# Fitting a minibinder to the charged face of CueR

How do you grip a surface where positive charges surround a small, oily patch? Lysines and arginines attract acidic partners but are already comfortable in water, while exposed aromatic rings need nonpolar cover. A binder has to supply each kind of chemistry in the right place. This is the problem posed by our site on CueR, a helix-turn-helix transcriptional regulator from Porticoccaceae.

All structures and binding effects described here come from computer prediction, not from laboratory measurement.

Target sequence: MNIGKLASLTGLSSKAIRFYESEGIIESPQRQANGYRDYPQSAVAELNFLRQARQFGFSLDECRQLMTLWHNPKRRSAEVHQLVTERQHQVEQQIAELQEMSSLLNDLLNRCSANESSKCAIIDSLAGKKA

Starting binder, 83 residues: SSAEDRAEAALALRIGMQIAKENGETAIANFLKRELEKVERGEEDDDDDDDDNTLEGVMKLLRDLLGPRDFLKMAERLARRRQ

Here is the predicted structure of the unmutated complex.
């Protein structure tokens, strides 16, 4: 299939697909006689997997590791488990930070009136908390 | 206009490149630098793909190469600079 069809099936831009090819994250396609790329049907599954990995916040280097494991399932369980465990830990840390931020905002709302005639030191409180 | 569209696309690429650099995504930053140079020169790709260097095409590229959080950061910075 051509790159336009592959982009349509995966929801990726053609330039992103070419970038991933040039970085060795996906296999280079064969070229047709007119110079156009001819991608196999398997490229759809590879790119959908890659797109989801990027959505989970995996770095480009982590995506390379995941794609290598994709092509070699014998190594897949231990290394994939390690990568996913580290990503889950980072997500849990982000959730905790967002929960703390929500609590701080709630405290500020409780200390300040929503009334425009009242002044509150929201900026001063944020500056003190950051110190 | 097409000149205004190209200027906005170049700004989006520049911001996306800065964010990629901040996050240590050197390969992404280098690629976006090359795309920025193409947009500023008005060059088109000579490959078989049908993506273009319009703002719409550049935004799709940035969405796909930046994670969701970084793309939102880029979009917010872009909107602020337009005002």
């Amino acid at each position: 299939m051509n790159i336009g069809k592959l982009a349509s099936l995966t929801g990726l831009s053609s330039k992103a697909i070419r970038f991933y090819e040039s970085e060795g994250i996906i296999e280079s396609p064969q070229r047709q006689a007119n110079g156009y790329r001819d991608y196999p049907q398997s490229a759809v599954a590879e790119l959908n997997f890659l797109r989801q990995a990027r959505q989970f916040g995996f770095s480009l280097d982590e995506c390379r590791q995941l794609m290598t494991l994709w092509h070699n399932p014998k190594r897949r369980s231990a290394e994939v488990h390690q990568l996913v465990t580290e990503r889950q830990h980072q997500v849990e840390q982000q959730i905790a930070e967002l929960q703390e931020m929500s609590s701080l905002l709630n405290d500020l709302l409780n200390r300040c009136s929503a009334n425009e005639s009242s002044k509150c030191a929201i900026i001063d409180s944020l500056a003190g908390k950051k110190a | 206009s097409s000149a205004e569209d190209r200027a906005e696309a170049a700004l989006a690429l520049r911001i996306g490149m800065q964010i990629a650099k901040e996050n240590g995504e050197t390969a992404i930053a280098n690629f976006l630098k090359r795309e920025l140079e193409k947009v500023e020169r008005g060059e088109e790709d000579d490959d078989d793909d049908d993506d273009d260097n319009t703002l719409e095409g550049v935004m799709k590229l940035l969405r796909d190469l930046l994670g969701p959080r970084d793309f939102l950061k880029m979009a917010e910075r872009l909107a602020r600079r337009r005002q």

The binder faces the target with its second and third helices and the aspartate-rich loop between them. Substitutions always refer to the binder. Each mutant is built from, and compared with, the best design so far, called the template.

## Around the hydrophobic patch

How would you characterise the impact of K60Y on the bound state?

Prediction: It is essentially unaltered. Binder K60 rests against target S13, which the tyrosine only grazes. Small contacts come and go elsewhere, including a new salt bridge from binder R69 to target E97. The lysine's packing appears dispensable, but the ring offers no advantage, so the template stays.

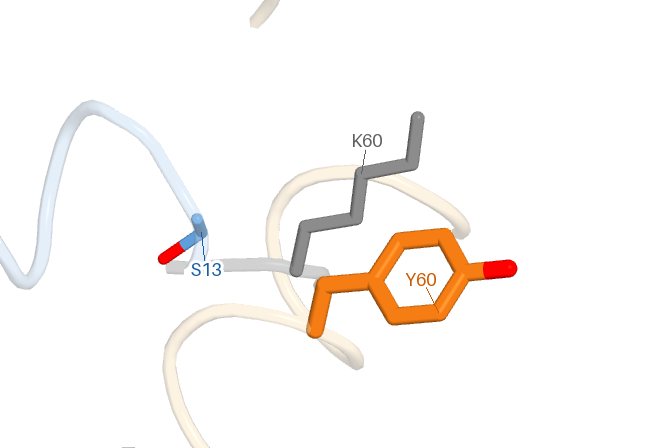
K60Y beside target S13, with the old side chain gray, the new one orange and target residues blue. Each close-up shows one of several predicted models, with close polar atoms joined by dashes; the description keeps to bonds found in a majority of the models.

Does binding go up, go down or stay flat after E25R?

Prediction: Down. Binder E25 forms a salt bridge with target R54 and accepts a hydrogen bond from the backbone of target L60. Arginine loses these interactions and places a positive charge beside R54, and the binder shifts. Repulsion replacing attraction is the likely cause. E25 is kept.

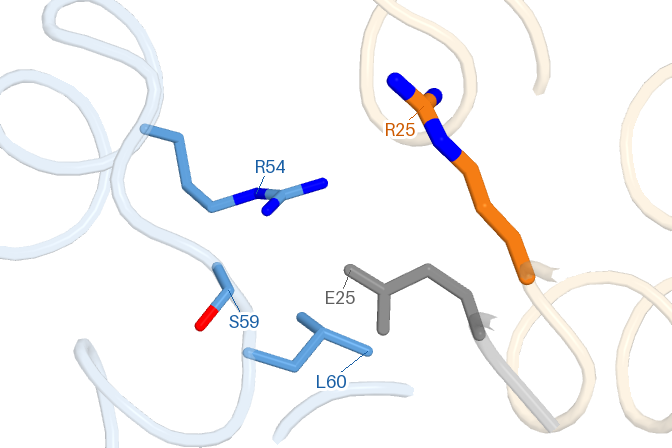
E25R with target R54, S59 and L60.

True or false: relative to the template, A3P/I28L/R34E/R63K would favor binding.

Prediction: False; binding is about the same. Binder positions 3 and 34 make no lasting contact with the target. Leucine at 28 preserves the packing on target F19 and also reaches target L60. The hydrogen bond from binder R63 to the backbone of target G11 disappears, but binder K60 takes it over, which may explain the even result. None of these substitutions is carried forward.

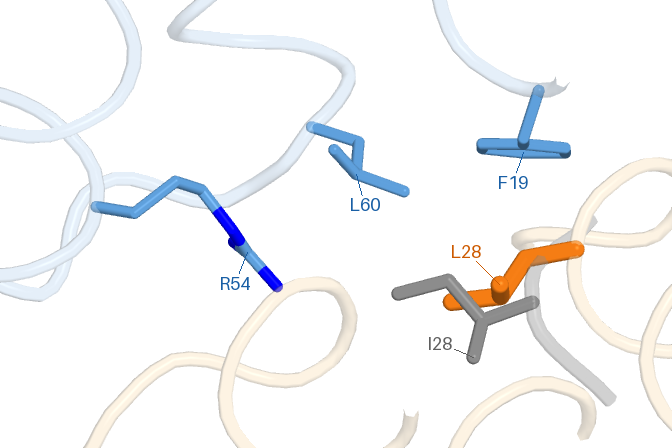
I28L with target F19, R54 and L60.

Suppose someone claims that E35R/D45N/D48P/L65F binds about as well as the template. Does the claim hold?

Prediction: No; the mutant binds far worse, with no reliable placement on the target. In the template, binder E35, D45 and D48 pair with target K15, R18 and R37 respectively, while binder L65 lies on target A16, F19 and Y20. The mutant removes those acids and enlarges a central side chain. Lost attraction and crowding are both plausible, and we cannot separate them.

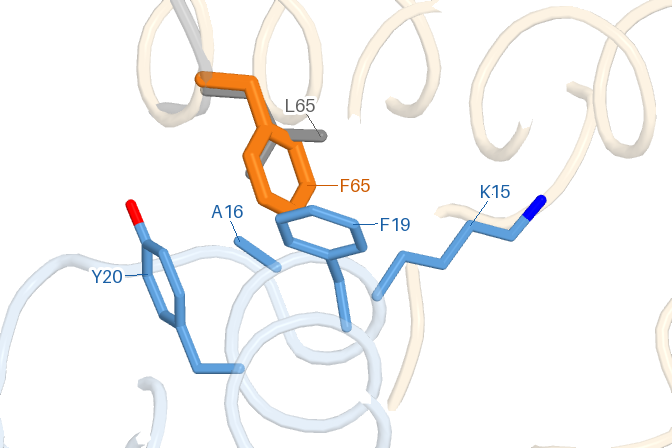
L65F, overlaid on the template's pose, with target K15, A16, F19 and Y20.

Does L61V make the binder hold the target better?

Prediction: No, binding stays about the same. Binder L61 touches target K15 and A16, whereas the shorter valine reaches only K15. The contact with A16 seems to contribute little from this position. Leucine remains in the template.

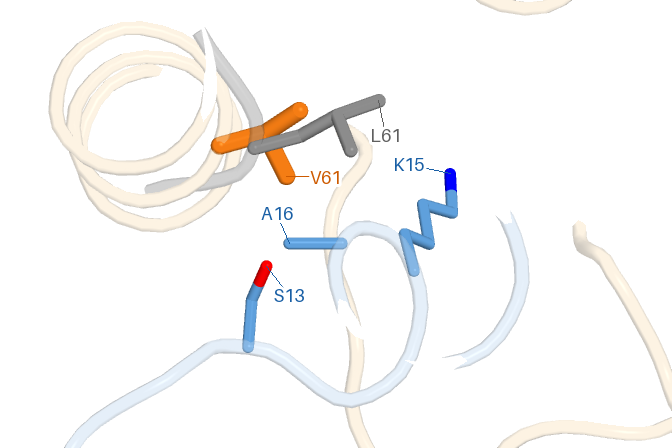
L61V with target S13, K15 and A16.

What does F31M do to the stability of the bound state?

Prediction: It leaves it much as it was. Binder F31 sits against target F19, and methionine does too. This suggests that nonpolar cover is enough here, with no special need for a second aromatic ring. The template is unchanged.

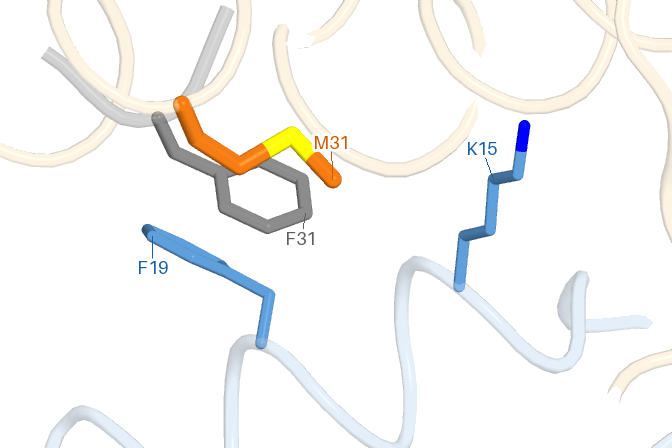
F31M with target K15 and F19.

## The acidic loop

Up, down or flat: where does N53D take binding?

Prediction: Flat. The hydrogen bond from binder N53 to target K15 becomes a salt bridge, and binder D45 also comes to rest on that lysine. Another acid may add little to a loop already crowded with negative charge, especially since binder E35 already pairs with K15. N53 stays.

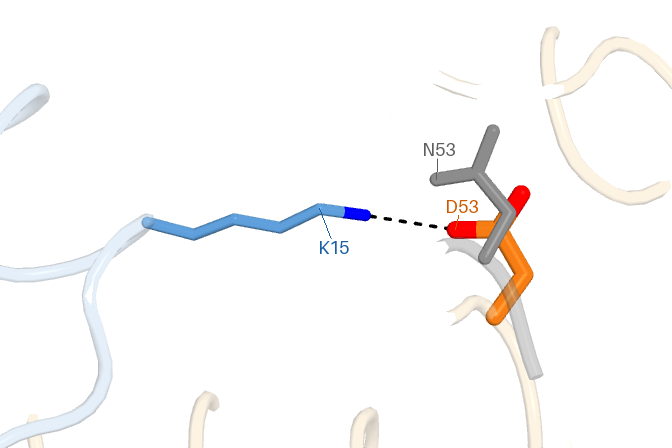
N53D beside target K15.

True or false: I28H/E35D/D49F/D51A would strengthen binding.

Prediction: False; it strongly disfavors binding, and no convincing complex emerges. In the template, binder D49 pairs with target R18, and binder D51 hydrogen-bonds to the backbone of target S14 and K15. Phenylalanine and alanine side chains can do neither job. The mutant also shortens the acid facing target K15 and puts a more polar residue against target F19, so the blame cannot be assigned to one position.

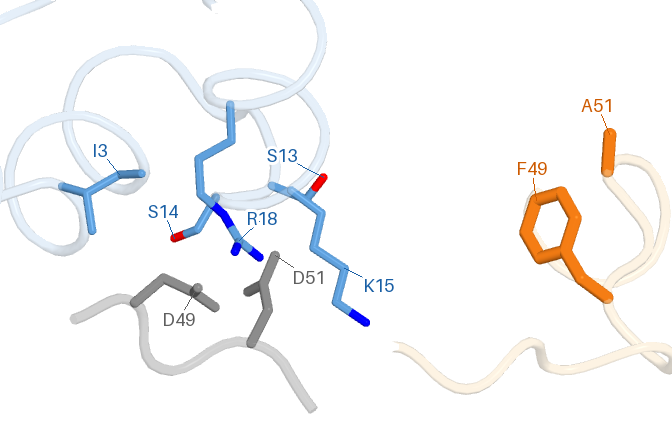
D49F and D51A, overlaid on the template's pose, with target S13, S14, K15 and R18.

The D49E mutant and the template bind about equally: true or false?

Prediction: True. The longer glutamate still lies against target S14 but gives up the salt bridge to target R18. Binder D45 and D47 continue to pair with that arginine, which probably cushions the loss. The substitution is not adopted.

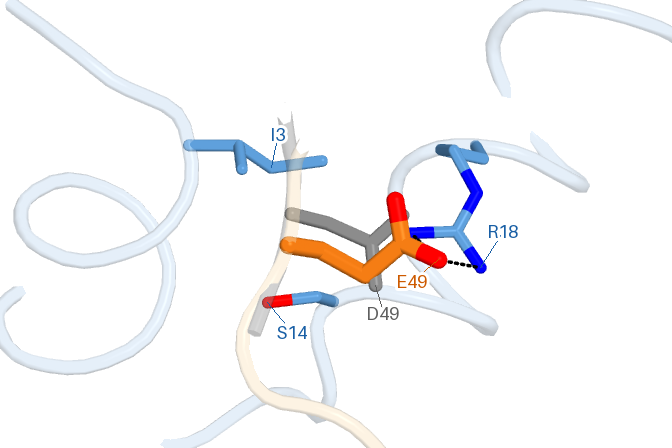
D49E with target I3, S14 and R18.

## The third helix

Does E35D/D50Y/D64F/L65M improve binding?

Prediction: No, it binds much worse, and its position on the target is uncertain. In the template, binder D50 has only marginal contact, but binder D64 nestles against target L12 and A16 and hydrogen-bonds to the side chain and backbone of target S13. Phenylalanine cannot reproduce that polar fit. The changes to binder E35 and L65 may contribute as well.

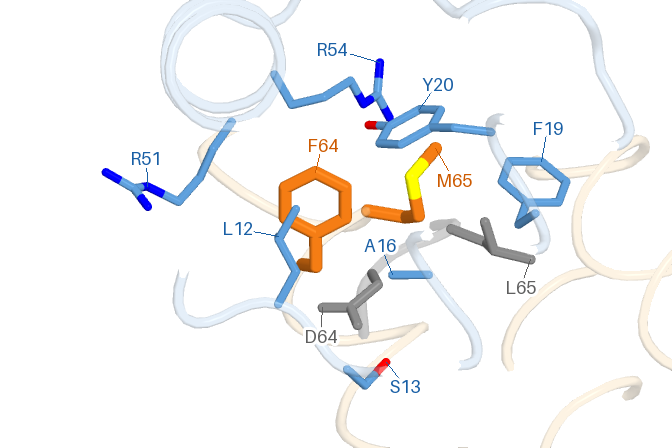
D64F and L65M with target L12, S13, A16, F19, Y20 and R54.

How does the bound state respond to I28Y/F31P/D64K/L66V?

Prediction: It is greatly destabilised, leaving no trustworthy pose. Binder I28 and F31 normally cover target F19, and a proline at 31 could distort the helix carrying them. Lysine at 64 replaces the short acid at target S13 with a long, positive side chain. Binder L66 only skims target R54, so it is a less obvious suspect, although no substitution is isolated here.

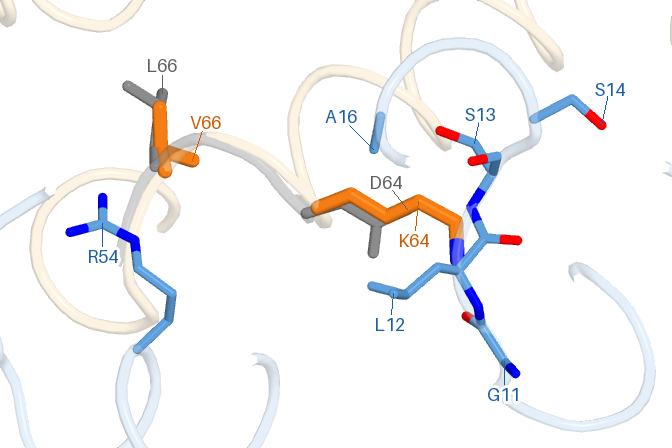
D64K and L66V, overlaid on the template's pose, with target L12, S13, A16 and R54.

Is binding up, down or flat with I28V/D51E/D64M/L66A?

Prediction: Sharply down, with no dependable binding geometry. Binder I28 and L66 both shrink, the acid that meets the backbone of target S14 and K15 lengthens, and binder D64 loses its carboxylate. Backbone groups cannot swing to meet a partner as side chains can, so even D51E might matter. The individual effects remain unknown.

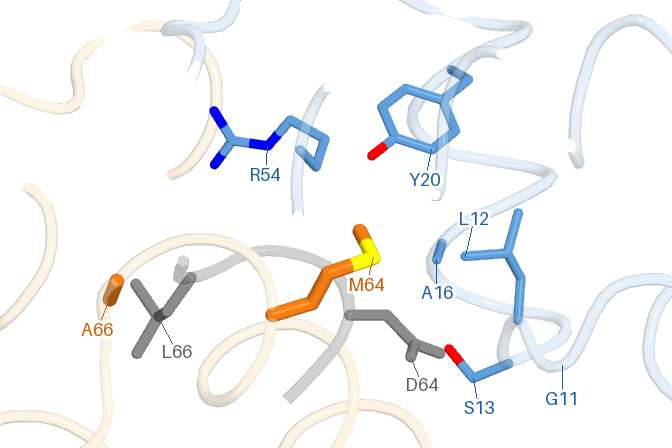
D64M and L66A with target L12, S13, A16, Y20 and R54.

True or false: compared with the template, E25F/D47Y/D49Y/D64I would favor binding.

Prediction: False; binding is much weaker, and the complex cannot be modelled with confidence. The acids removed from the binder had engaged target R54, R18, R37 and S13. Their replacements are bulky and uncharged. Added hydrophobic surface is probably a poor trade when the partners across the interface are polar.

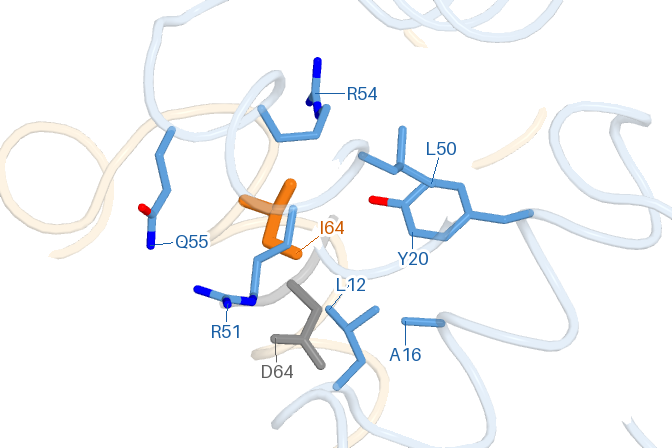
D64I, overlaid on the template's pose, with target L12, A16, Y20 and R54.

## Both ends of the third helix

Is it fair to claim that D52E binds about as well as the template?

Prediction: Yes, the two are about equal. Aspartate and glutamate at this loop position both merely brush target K15. The charge is preserved and the extra length finds nothing new, so the template stays.

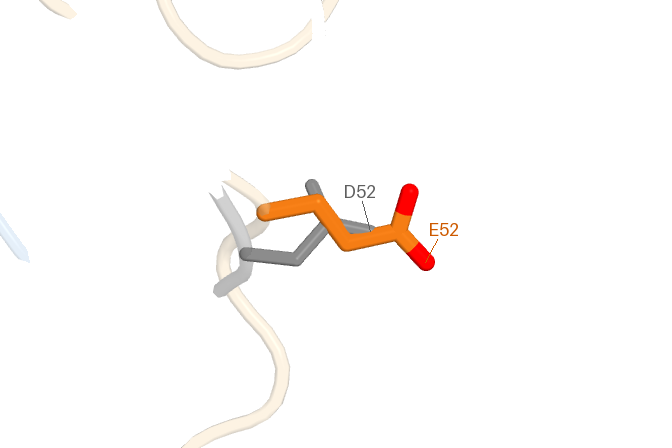
D52E, with no target residue near enough to be drawn.

Does G67T make the binder hold the target better?

Prediction: Yes, binding goes up. Binder G67, in the turn after the third helix, has only a glancing contact with target R54. Threonine supplies a side chain that settles against target G57. Nearby, binder E25 gains contact with target S59, while binder K60 replaces R63 at the backbone of target G11. Those side effects also appear in neutral mutants, so the new packing, or a less flexible turn, is the likelier explanation. G67T joins the template.

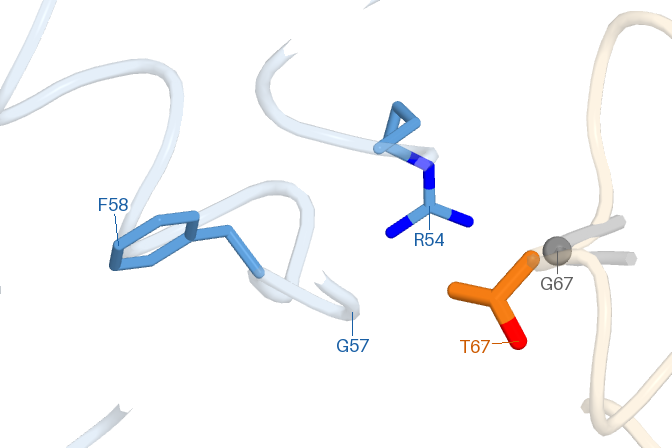
G67T with target R54, G57 and F58.

How would you describe the effect of E25D/A27G/E35K/L65A on the bound state?

Prediction: It is severely destabilised, and no credible pose is found. The mutant shortens the acid paired with target R54 and reverses the charge facing target K15. It also strips nonpolar cover from target F19, which both binder A27 and L65 had touched. Any of these could contribute. The G67T template stands.

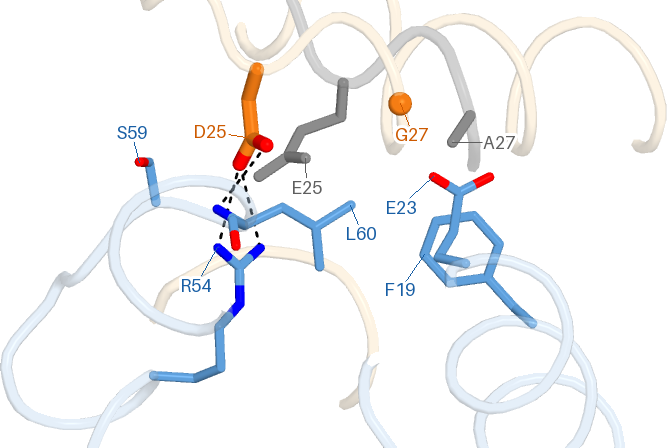
E25D and A27G with target F19, E23, R54, S59 and L60.

Up, down or flat: what happens to binding with D52P/V58A/L62A/L72A?

Prediction: Up. Proline at 52 packs against target K15, which the aspartate had scarcely reached. Contacts around that lysine reorganise: binder D45 and D47 now form salt bridges with it, binder D51 and N53 let go, and binder K38 brings a like charge close. Proline may hold the loop in a useful shape. However, the alanines, which have no persistent target contact, could act by changing the binder's internal packing, so the credit belongs to the set. All four are carried forward.

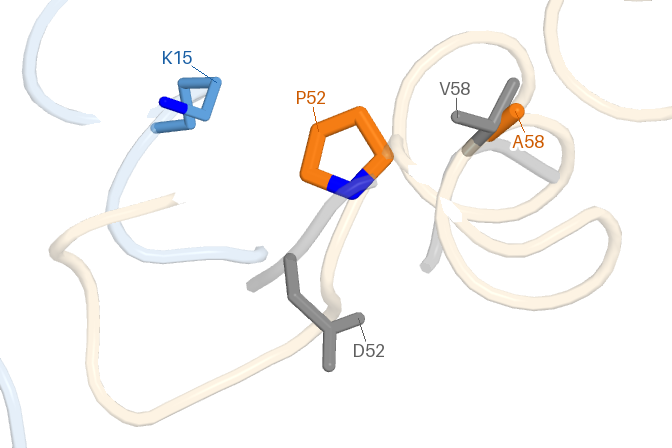
D52P and V58A near target K15, with the previous binder overlaid on the new pose.

True or false: relative to this template, D64W would favor binding.

Prediction: False; it disfavors binding heavily. Tryptophan loses the aspartate's hydrogen bonds to target S13 and its packing on target L12 and A16, retaining only a faint contact with target Y20. The binder shifts, and its D47 and K60 lose their links to target K15 and G11. This lone substitution suggests that a small polar group suits the spot, consistent with the grouped mutants carrying phenylalanine, lysine, methionine or isoleucine here. D64 is kept.

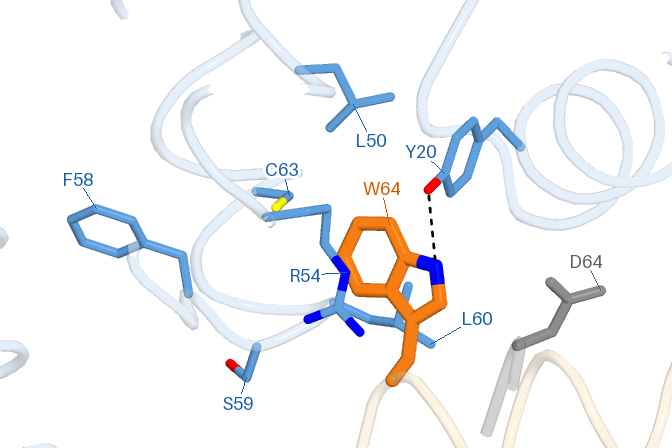
D64W near target Y20, R54, F58 and L60, with the previous binder overlaid on the new pose.

## What the target asks of a binder

The best design combines G67T with D52P/V58A/L62A/L72A. It is predicted to bind far better than the starting binder, through a confidently modelled interface.

Final binder: SSAEDRAEAALALRIGMQIAKENGETAIANFLKRELEKVERGEEDDDDDDDPNTLEGAMKLARDLLTPRDFAKMAERLARRRQ

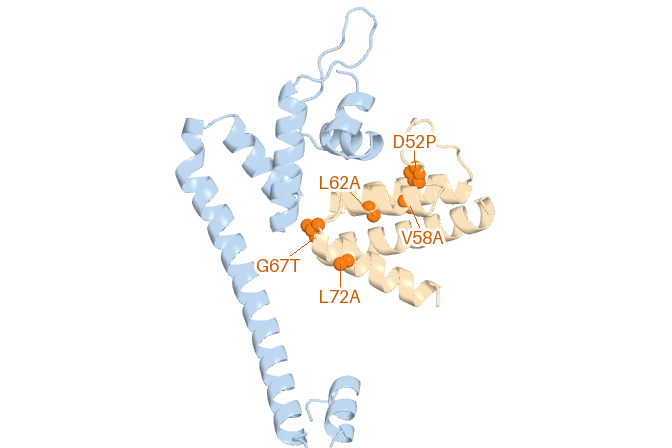
The final complex, with the target pale blue, the binder pale orange and side chains that differ from the start shown as orange spheres.

The predictions favor precise polar anchors on either side of a nonpolar centre. The clearest anchors are binder D64, which hydrogen-bonds to target S13, and binder E25, which pairs with target R54. Replacing either one alone lowers predicted binding.

Between them, binder A27, I28, F31, L61 and L65 cover the patch around target A16, F19 and Y20. Modest hydrophobic exchanges at 28, 31 and 61 appear tolerated. Every mutant altering L65 or E35 fares badly in the predictions, but always alongside other substitutions, so keeping these residues is a precaution.

Target K15 and R18 call for acidic partners, supplied by binder E35, D45 and D47, although one salt bridge more or less from the loop makes little predicted difference. The computed gains come with threonine at 67 against target G57, and with proline at 52 together with alanines at 58, 62 and 72. The predictions argue against a positive charge facing target R54, a bulky side chain at binder position 64, and removing several interface acids at once.